# Fitting a nanobody to a Rhodococcus Wbl protein

How do you grip a surface where greasy side chains lie beside charged arginines and exposed backbone? Hydrophobic groups gain from being covered, while polar groups need new partners when they lose their water. That was the problem posed by our target, a 4Fe-4S Wbl-type domain-containing protein from Rhodococcus.

The target sequence: MNTRPWCYDNIEDYDLDRSTLPKVLVARNACLNCPRLIQCRLDAAALRDKGTPPQSQVLGAVAYGHDGKPRDGAALVNYFNSRKPEKSAPPYVSKIC

The starting nanobody: EVQLLESGGGEVQPGGSLRLSCAASGFTFSKANMSWYRQAPGKQREWVSTIHYFGYTDYAESVKGRFTISRDNAKNTLYLQMSSLRAEDTAVYYCATVDYSDLFLVLNIKEYWGQGTLVTVKP

A model of the two together, with the target as the first chain:
Amino acid sequence: MNTRPWCYDNIEDYDLDRSTLPKVLVARNACLNCPRLIQCRLDAAALRDKGTPPQSQVLGAVAYGHDGKPRDGAALVNYFNSRKPEKSAPPYVSKIC
Amino acid sequence: EVQLLESGGGEVQPGGSLRLSCAASGFTFSKANMSWYRQAPGKQREWVSTIHYFGYTDYAESVKGRFTISRDNAKNTLYLQMSSLRAEDTAVYYCATVDYSDLFLVLNIKEYWGQGTLVTVKP
């Protein structure tokens, strides 16, 4: 089994603006099994403490909306159901890499 | 309540060996991924190694080939065998885990840390 962080080769799946709910859930599950999970969660906490939470990305097994608010369960499903159809937007570079 | 208690730290000469232990309680150890981190004075905490609950291991590049992580699920104990120790390995070593008891509500999972054990590699 590959222990390399899954985001290294699959970063686009971590982007809540451009990915799909199934792919975001796979990315989140990959974080839960990642050897770097704790470090990524510490990084996310530092961002939150500075008032600049992660936005539109999965970081440390948490999905953050465009507003920097964490979403889980039904709230995550509703986030994807209510977002506008994707338009041409600049590629989003994940901050976990 | 999750409790992690490291032991086995001490002073050692360069090139020497130490074995760290982390006694765990308050969670299902056999289903948890376990990690070692270290922190040298004035530096950020640094990932050292992780062992998956299925037994797969990963290491920071700086320790590959010198450190071996292992676990004994019957004793709820995590180990770090350190060999070929260098001055730069001097740090407080922490074992850590994430509580997976509420995987359906990922926002409720938390990181847990031991108190740390000091490893000093003498010049």

Everything I say about structures and binding comes from computed predictions, with nothing measured. Residues are numbered sequentially along each chain, not by an antibody scheme.

At the start, the binder's Trp47, Thr50 and Asp58 gathered around target Pro35, and its framework residues Tyr37 and Trp113 met target Ile38. Its long CDR3 loop reached across the target's Leu32, Arg41 and Asp72. A script chose the mutations, building each variant on the best design so far, which I'll call the working design. Mutated residues always belong to the binder, and the partners they touch belong to the target.

## CDR3 and the surface from Leu32 to Arg41

Let's begin with V98F+Y100M. In CDR3, Val98 rested against target Leu37 and Ile38, while Tyr100 covered Leu32 and hydrogen-bonded to its backbone. The variant came out behind in the prediction and could not be placed reliably on the target. Phenylalanine may have been too bulky, and methionine lacks tyrosine's hydroxyl, but either could have been responsible.

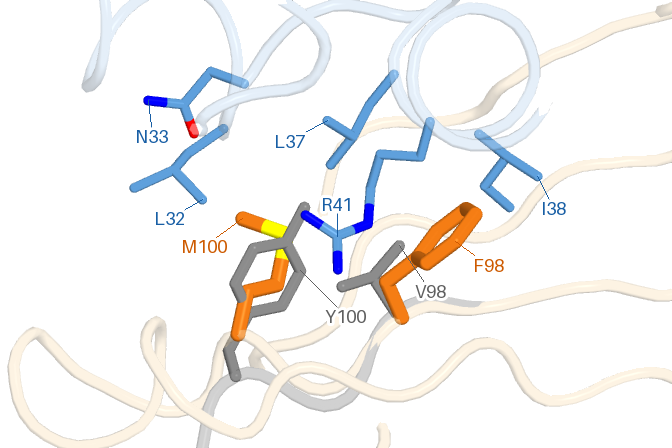
V98F+Y100M laid onto the earlier pose, with old side chains in gray, new ones in orange, and target residues including Leu32, Leu37 and Ile38 in blue. In every panel, a dashed line is a polar contact in that particular model; a bond that most other predictions lack is treated as absent in the text.

In L105D+E111Q, the leucine had only grazed target Asp72, whereas Glu111 had touched Ile38 and formed a salt bridge with Arg41. Predicted binding was reduced, and no dependable pose emerged. Glutamine gives up the charge that paired with Arg41, and aspartate might have repelled Asp72.

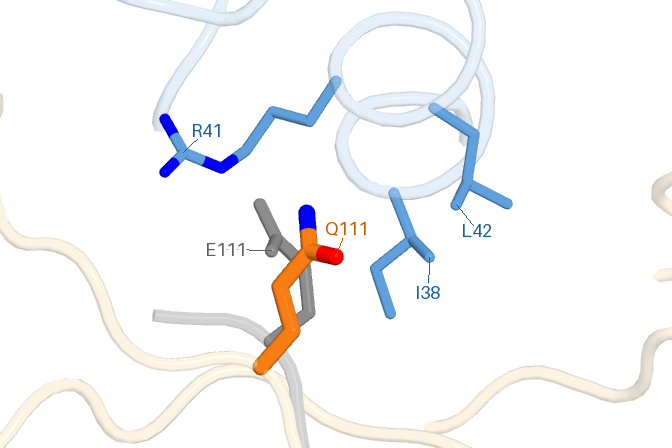
E111Q beside target Ile38, Arg41 and Leu42.

S35R+Y56K+Y100F involved all three binding loops. Ser35 had brushed target Pro35, Tyr56 had leaned on Met1, and Tyr100 had bonded to the Leu32 backbone. The modelled interaction got weaker, leaving the placement uncertain. Crowding by arginine or the missing hydroxyl at position 100 could explain it. The starting sequence remained the working design.

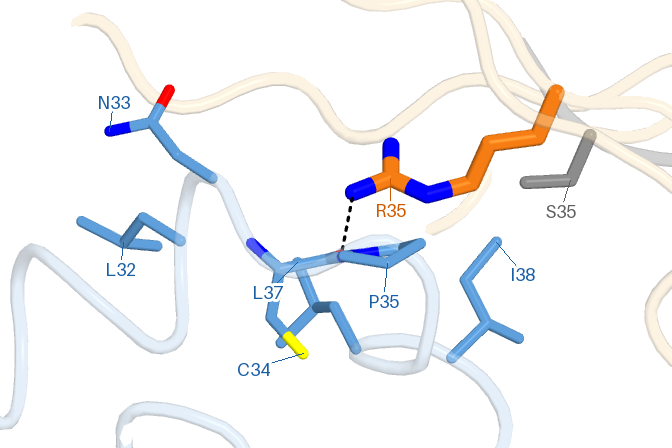
S35R near target Pro35, Leu37 and Ile38.

## Around Arg28, Asn33 and Asp72

V106S changed a CDR3 valine that nestled among target Arg28, Leu32 and Ala61, its backbone bonded to Asp72. This variant came out far ahead in the prediction and became the working design. Serine itself only skimmed Asp72 and Gly73, but its neighbours shifted. Binder Leu105 gained contact with target Leu25 and a backbone hydrogen bond to Arg28, while binder Leu107 left Val62 and Pro70. Farther off, binder Trp47 gained a bond to Gln39, and Tyr100 lost its bond to Leu32. Removing the valine apparently let the loop settle differently.

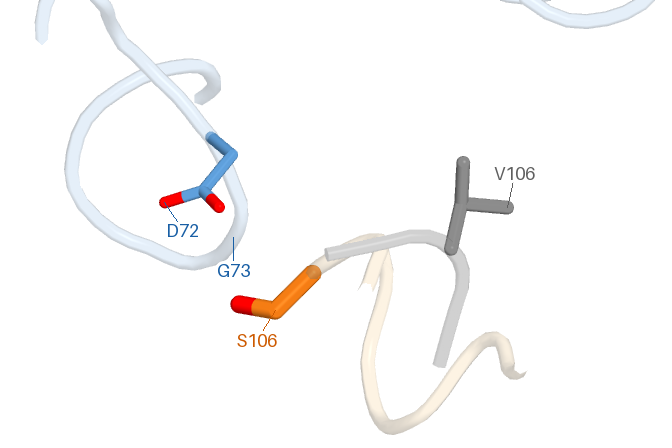
V106S near target Asp72 and Gly73, with the old binder laid onto the new pose.

Next came H52L+F104Y+S106V. His52, in CDR2, had hydrogen-bonded to the backbone of target Asn33, and Phe104 and Ser106 had both lightly touched Gly73. Predicted binding was reduced. Leu52 touched Asn33 without the bond, and Tyr104 found no lasting partner. Val106 returned to its old patch as binder Leu105 lost Leu25, suggesting that the loop had slipped back.

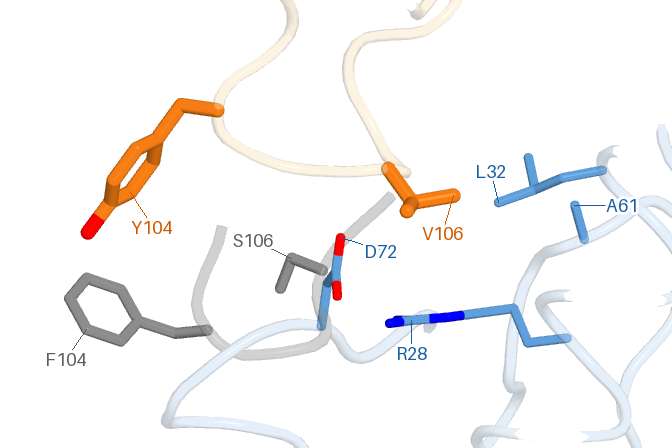
F104Y+S106V with target Arg28, Leu32, Ala61 and Asp72, the old binder laid onto the new pose.

H52W+T97F replaced the same Asn33-bonded histidine, along with a CDR3 threonine at the fringe of target Ile38. The modelled interaction weakened. Trp52 lay against Pro35, Phe97 made no steady contact, and binder Glu111 lost its packing against Arg41. Both replacements of His52 had sacrificed its hydrogen bond, a plausible shared cost.

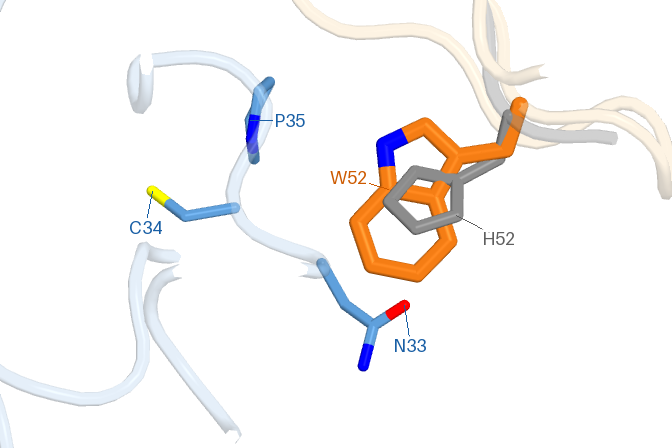
H52W beside target Asn33, Cys34 and Pro35.

D102E+L103F+F104L altered a CDR3 stretch whose only contact was Phe104 brushing target Gly73. Predicted binding was improved, and all three mutations were carried forward. Glu102 formed a salt bridge with target Arg28 and a hydrogen bond to Asn29, while binder Ser106 gained a bond to the Gly73 backbone. Phe103 stayed clear and Leu104 remained marginal. Glutamate's extra methylene probably supplied the reach, although it was not tested alone.

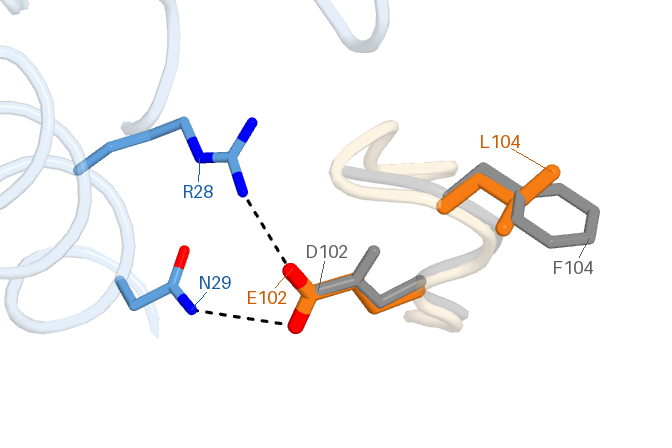
D102E+F104L with target Arg28 and Asn29.

Before Y56H+S106I, Tyr56 rested on target Thr3 and Ser106 held its bond to Gly73. The variant fell far behind in the prediction. His56 touched Met1 and Thr3. Ile106 occupied the Arg28, Leu32 and Ala61 patch, and binder Glu102 lost its bond to Asn29. Isoleucine seems to have gained its own contacts at the expense of the surrounding loop.

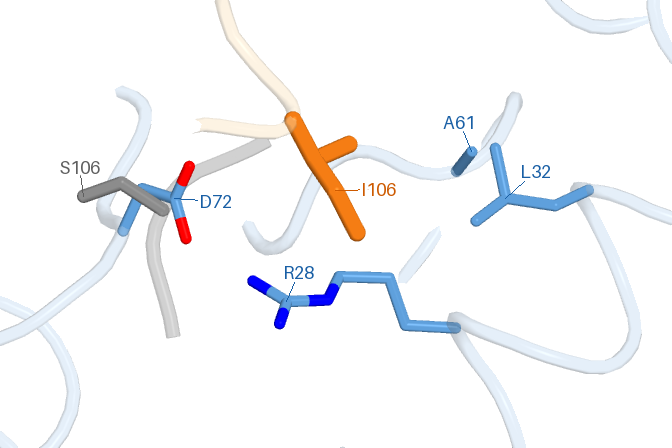
S106I among target Arg28, Leu32, Ala61 and Asp72, with the old binder laid onto the new pose.

What about F54Y+S106V? Phe54, in CDR2, had no steady partner, and Ser106 still bonded to target Gly73. Predicted binding was essentially unchanged, so the working design stayed. Tyr54 remained unengaged, and this time valine touched only Asp72. A hydrophobic residue at position 106 may therefore be costly mainly when it moves into the Leu32 patch.

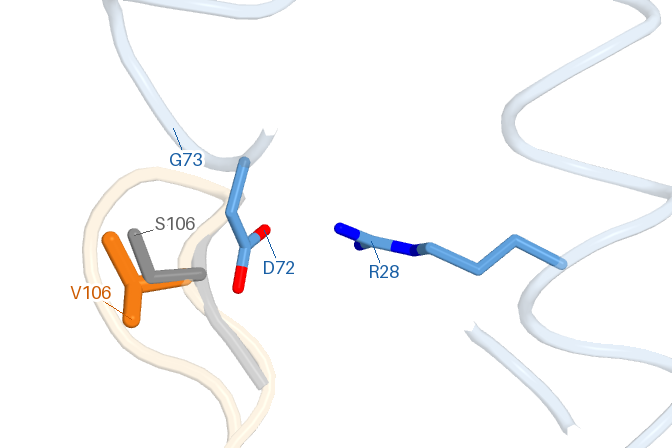
S106V near target Arg28, Asp72 and Gly73.

## The rim of the interface

S101D put a charge on a CDR3 position with no lasting target contact. It came out about level in the prediction and was not kept. Aspartate found no partner either, which probably explains the tolerance, although binder Trp47 lost its backbone bond to Gln39.

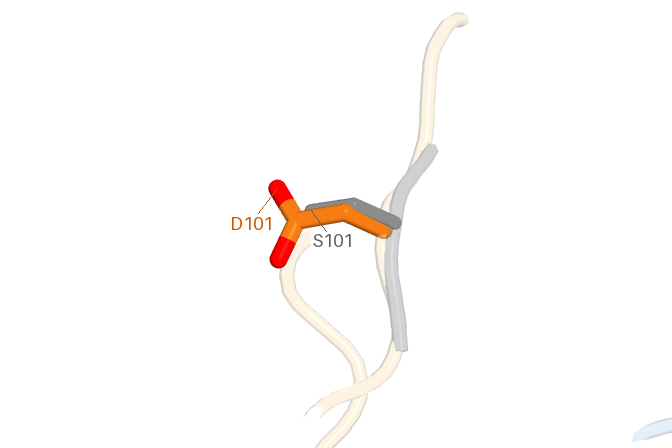
S101D, with no target residue close enough to draw.

T57S trimmed a CDR2 threonine that grazed target Met1 and Asn2. The modelled interaction held steady, and the mutation was left behind. Serine lost those faint contacts, suggesting they had contributed little.

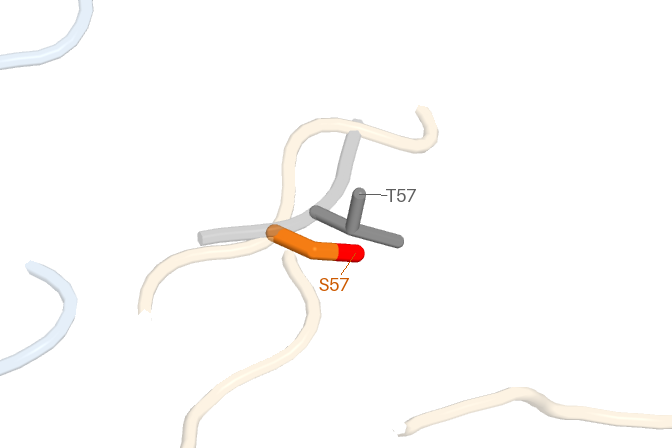
T57S, with no target residue within drawing distance.

## From Leu25 across to Arg41

L105N+S106R+L107I changed three CDR3 neighbours. Leu105 had touched target Leu25 and bonded through its backbone to Arg28 and Gly73. Ser106 had bonded to Gly73, and Leu107 now covered Arg28 and Leu32, its backbone bonded to Asp72. Predicted binding was reduced. Asn105 and Ile107 preserved their predecessors' contacts, but Arg106 lay against Asp72 without the Gly73 bond, and binder Glu102 lost both Arg28 and Asn29. Those polar losses were the likely cost.

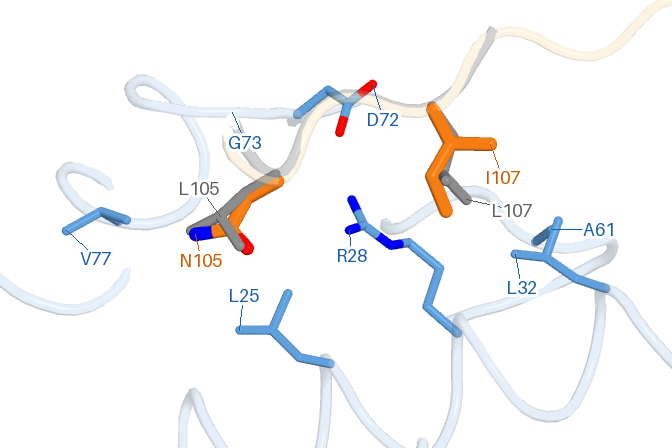
L105N+L107I with target Leu25, Arg28, Leu32, Asp72 and Gly73.

In E102Y+S106V+E111H, the outgoing glutamates had paired with target Arg28 and Arg41, and the serine with Gly73. The modelled interaction got much weaker, with no trustworthy pose to inspect. Since valine at 106 had been tolerated in this working design, I suspect the removal of one or both salt bridges.

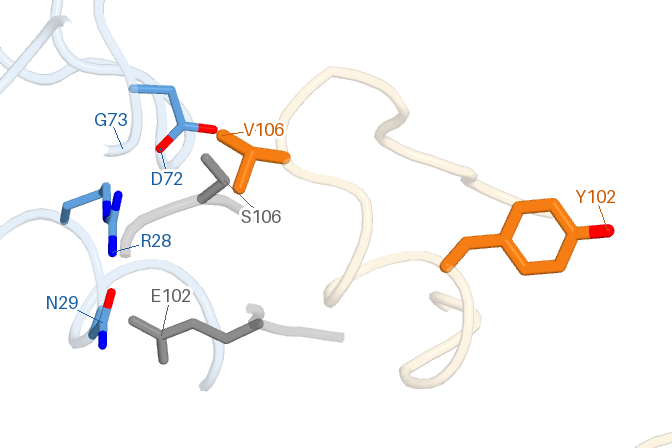
E102Y+S106V laid onto the earlier pose, near target Arg28, Asn29, Asp72 and Gly73.

D58S+L107A shortened a CDR2 aspartate lying on target Pro35 and the leucine covering Arg28 and Leu32. This one came out behind in the prediction. Ser58 kept Pro35 and added a bond to the Thr3 backbone, but Ala107 lost hold of the target. Binder Ser106 moved onto Val62 and Asp72, Glu102 lost both partners, and Leu105 left Leu25. Leu107 may thus have been anchoring the loop.

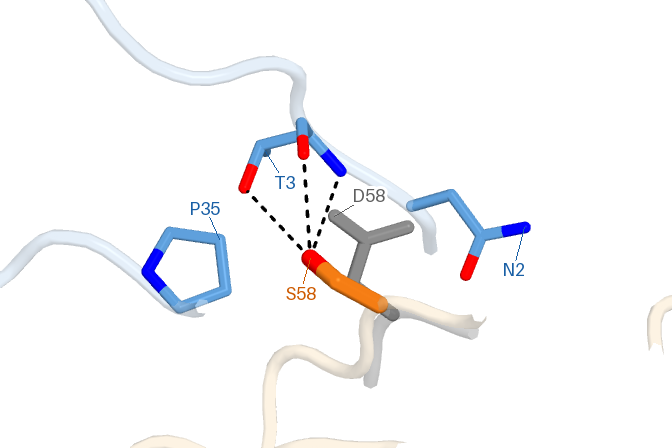
D58S beside target Asn2, Thr3 and Pro35.

For L104N+E111I, recall that Leu104 hardly reached target Gly73, while Glu111 touched Ile38 and paired with Arg41. Predicted binding was sharply reduced, and the binder had no reliable placement. Every variant replacing Glu111 had now ended that way, which points to its salt bridge, though each carried other mutations.

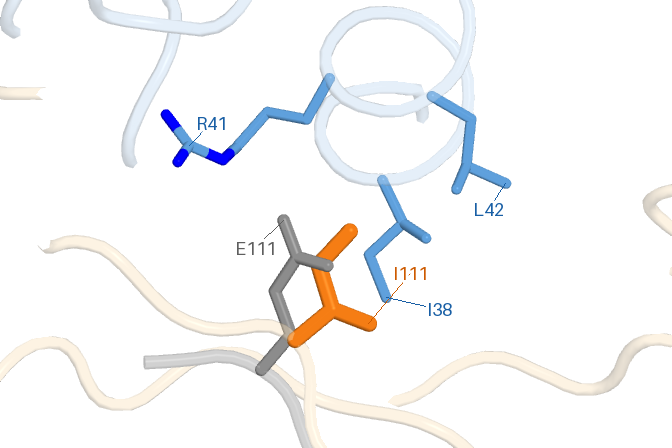
E111I beside target Ile38, Arg41 and Leu42.

I109A changed just the CDR3 isoleucine lying across target Leu32 and Arg41. The variant landed far behind in the prediction, without a convincing pose. Here the effect belonged to one position. Alanine was presumably too short to cover the leucine and the hydrocarbon stem of the arginine.

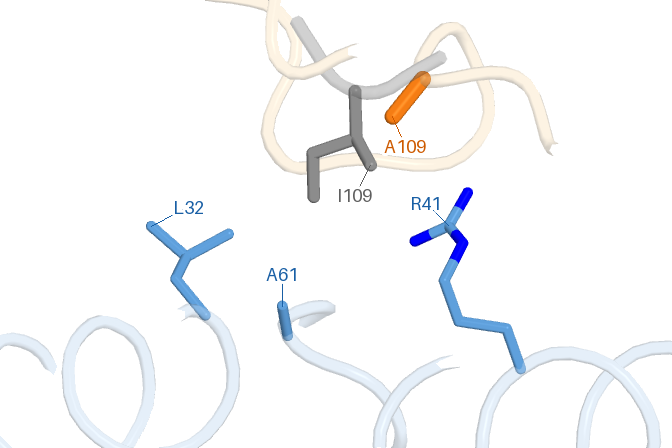
I109A with target Leu32, Arg41 and Ala61.

Y56Q+I109Y put a larger residue on that same Leu32 and Arg41 surface and replaced the tyrosine resting on target Thr3. The modelled interaction became much weaker, and the pose was again unresolved. Tyrosine may have been too large for the space at 109, though a contribution from Gln56 cannot be excluded.

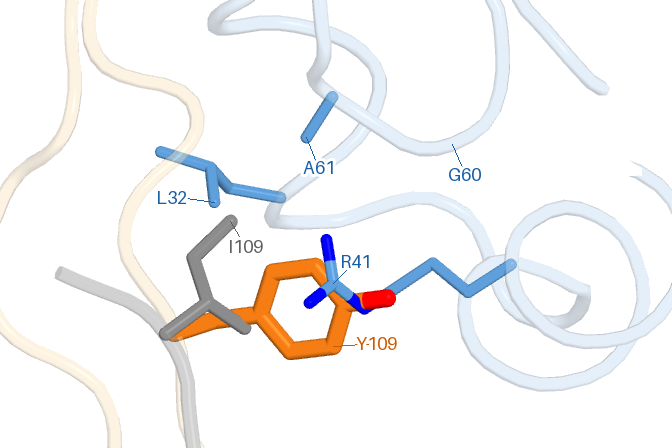
I109Y laid onto the earlier pose, near target Leu32, Arg41, Gly60 and Ala61.

## Pro35, Gly73 and the amino terminus

S35W+L105T replaced the CDR1 serine that skimmed target Pro35 and the CDR3 leucine that met Leu25, Arg28 and Gly73. The pair came out ahead in the prediction and entered the working design. Trp35 bonded to the Pro35 backbone and covered Leu37 and Ile38. Thr105 kept leucine's contacts, reached Val77 and added a bond to the Gly73 backbone. Binder Tyr37 gained a bond to Gln39 and contact with Leu42, while Trp47 lost its bonds to Pro35 and Gln39, and Asp58 left Pro35. Both new side chains combine a nonpolar surface with a hydrogen-bond donor, so either or both may have helped.

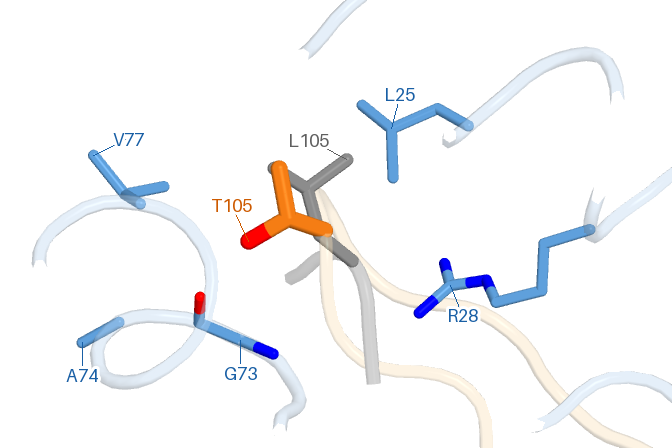
L105T among target Leu25, Arg28, Gly73 and Val77.

Y56M exchanged a CDR2 tyrosine that by then only brushed target Met1. Predicted binding was about the same, and the mutation was not kept. Methionine lay along Met1, Asn2 and Thr3, and the binder's Asn33 gained a bond to the backbone of target Leu32. The contacts alone don't explain why these additions brought no benefit.

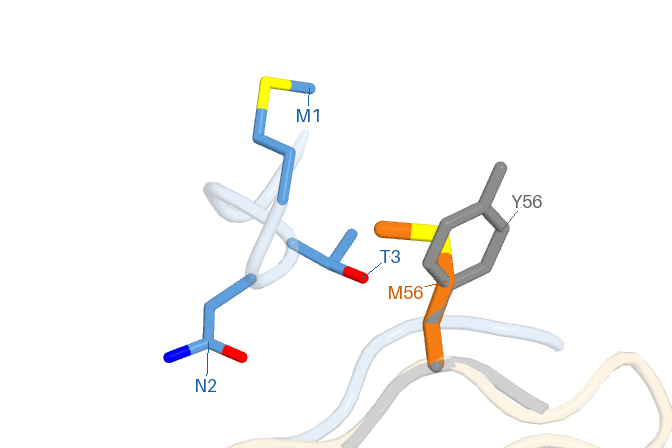
Y56M beside target Met1, Asn2 and Thr3.

## The whole interface

The best design overall carried S35W+D102E+L103F+F104L+L105T+V106S. It came out far ahead of the start in the prediction, with a confidently modelled interface.

Its sequence: EVQLLESGGGEVQPGGSLRLSCAASGFTFSKANMWWYRQAPGKQREWVSTIHYFGYTDYAESVKGRFTISRDNAKNTLYLQMSSLRAEDTAVYYCATVDYSEFLTSLNIKEYWGQGTLVTVKP

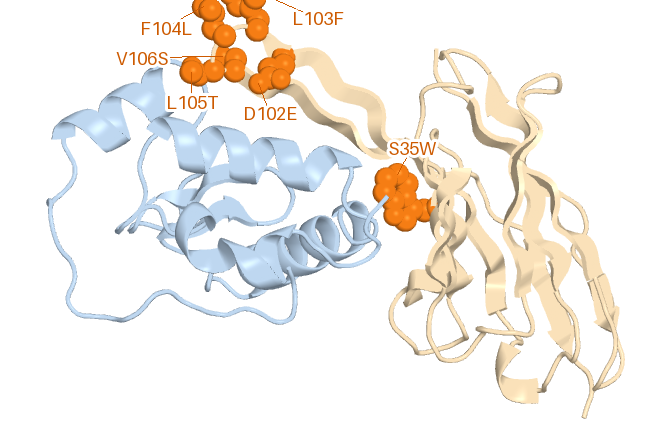
The final complex, with the target in pale blue, the binder in pale orange and side chains that differ from the start as orange spheres.

So what did this target want? The predictions favored a hydrophobic centre flanked by glutamates, with binder Glu102 reaching target Arg28 and Asn29, and Glu111 pairing with Arg41. Between them, they favored substantial aliphatic side chains at binder positions 107 and 109. The binder's Val98, Tyr100, Tyr37 and Trp113 covered the target's Leu32, Leu37, Ile38 and Leu42.

They also favored hydrogen-bonding side chains where the target offered partners: Trp35 and Thr50 at target Pro35, His52 at Asn33, and Thr105 at Gly73. The cleanest evidence, from single mutations, supported a small serine at 106 and isoleucine over alanine at 109. The other preferences were inferred from contacts and combined mutations.

The predictions argued against removing either glutamate, shrinking 107 or 109, putting aromatic bulk at 98 or 109, or letting a hydrophobic residue at 106 claim the Leu32 patch. Extra contact with the target's amino terminus brought no predicted gain. At this site, a side chain was best judged by what the whole loop did around it.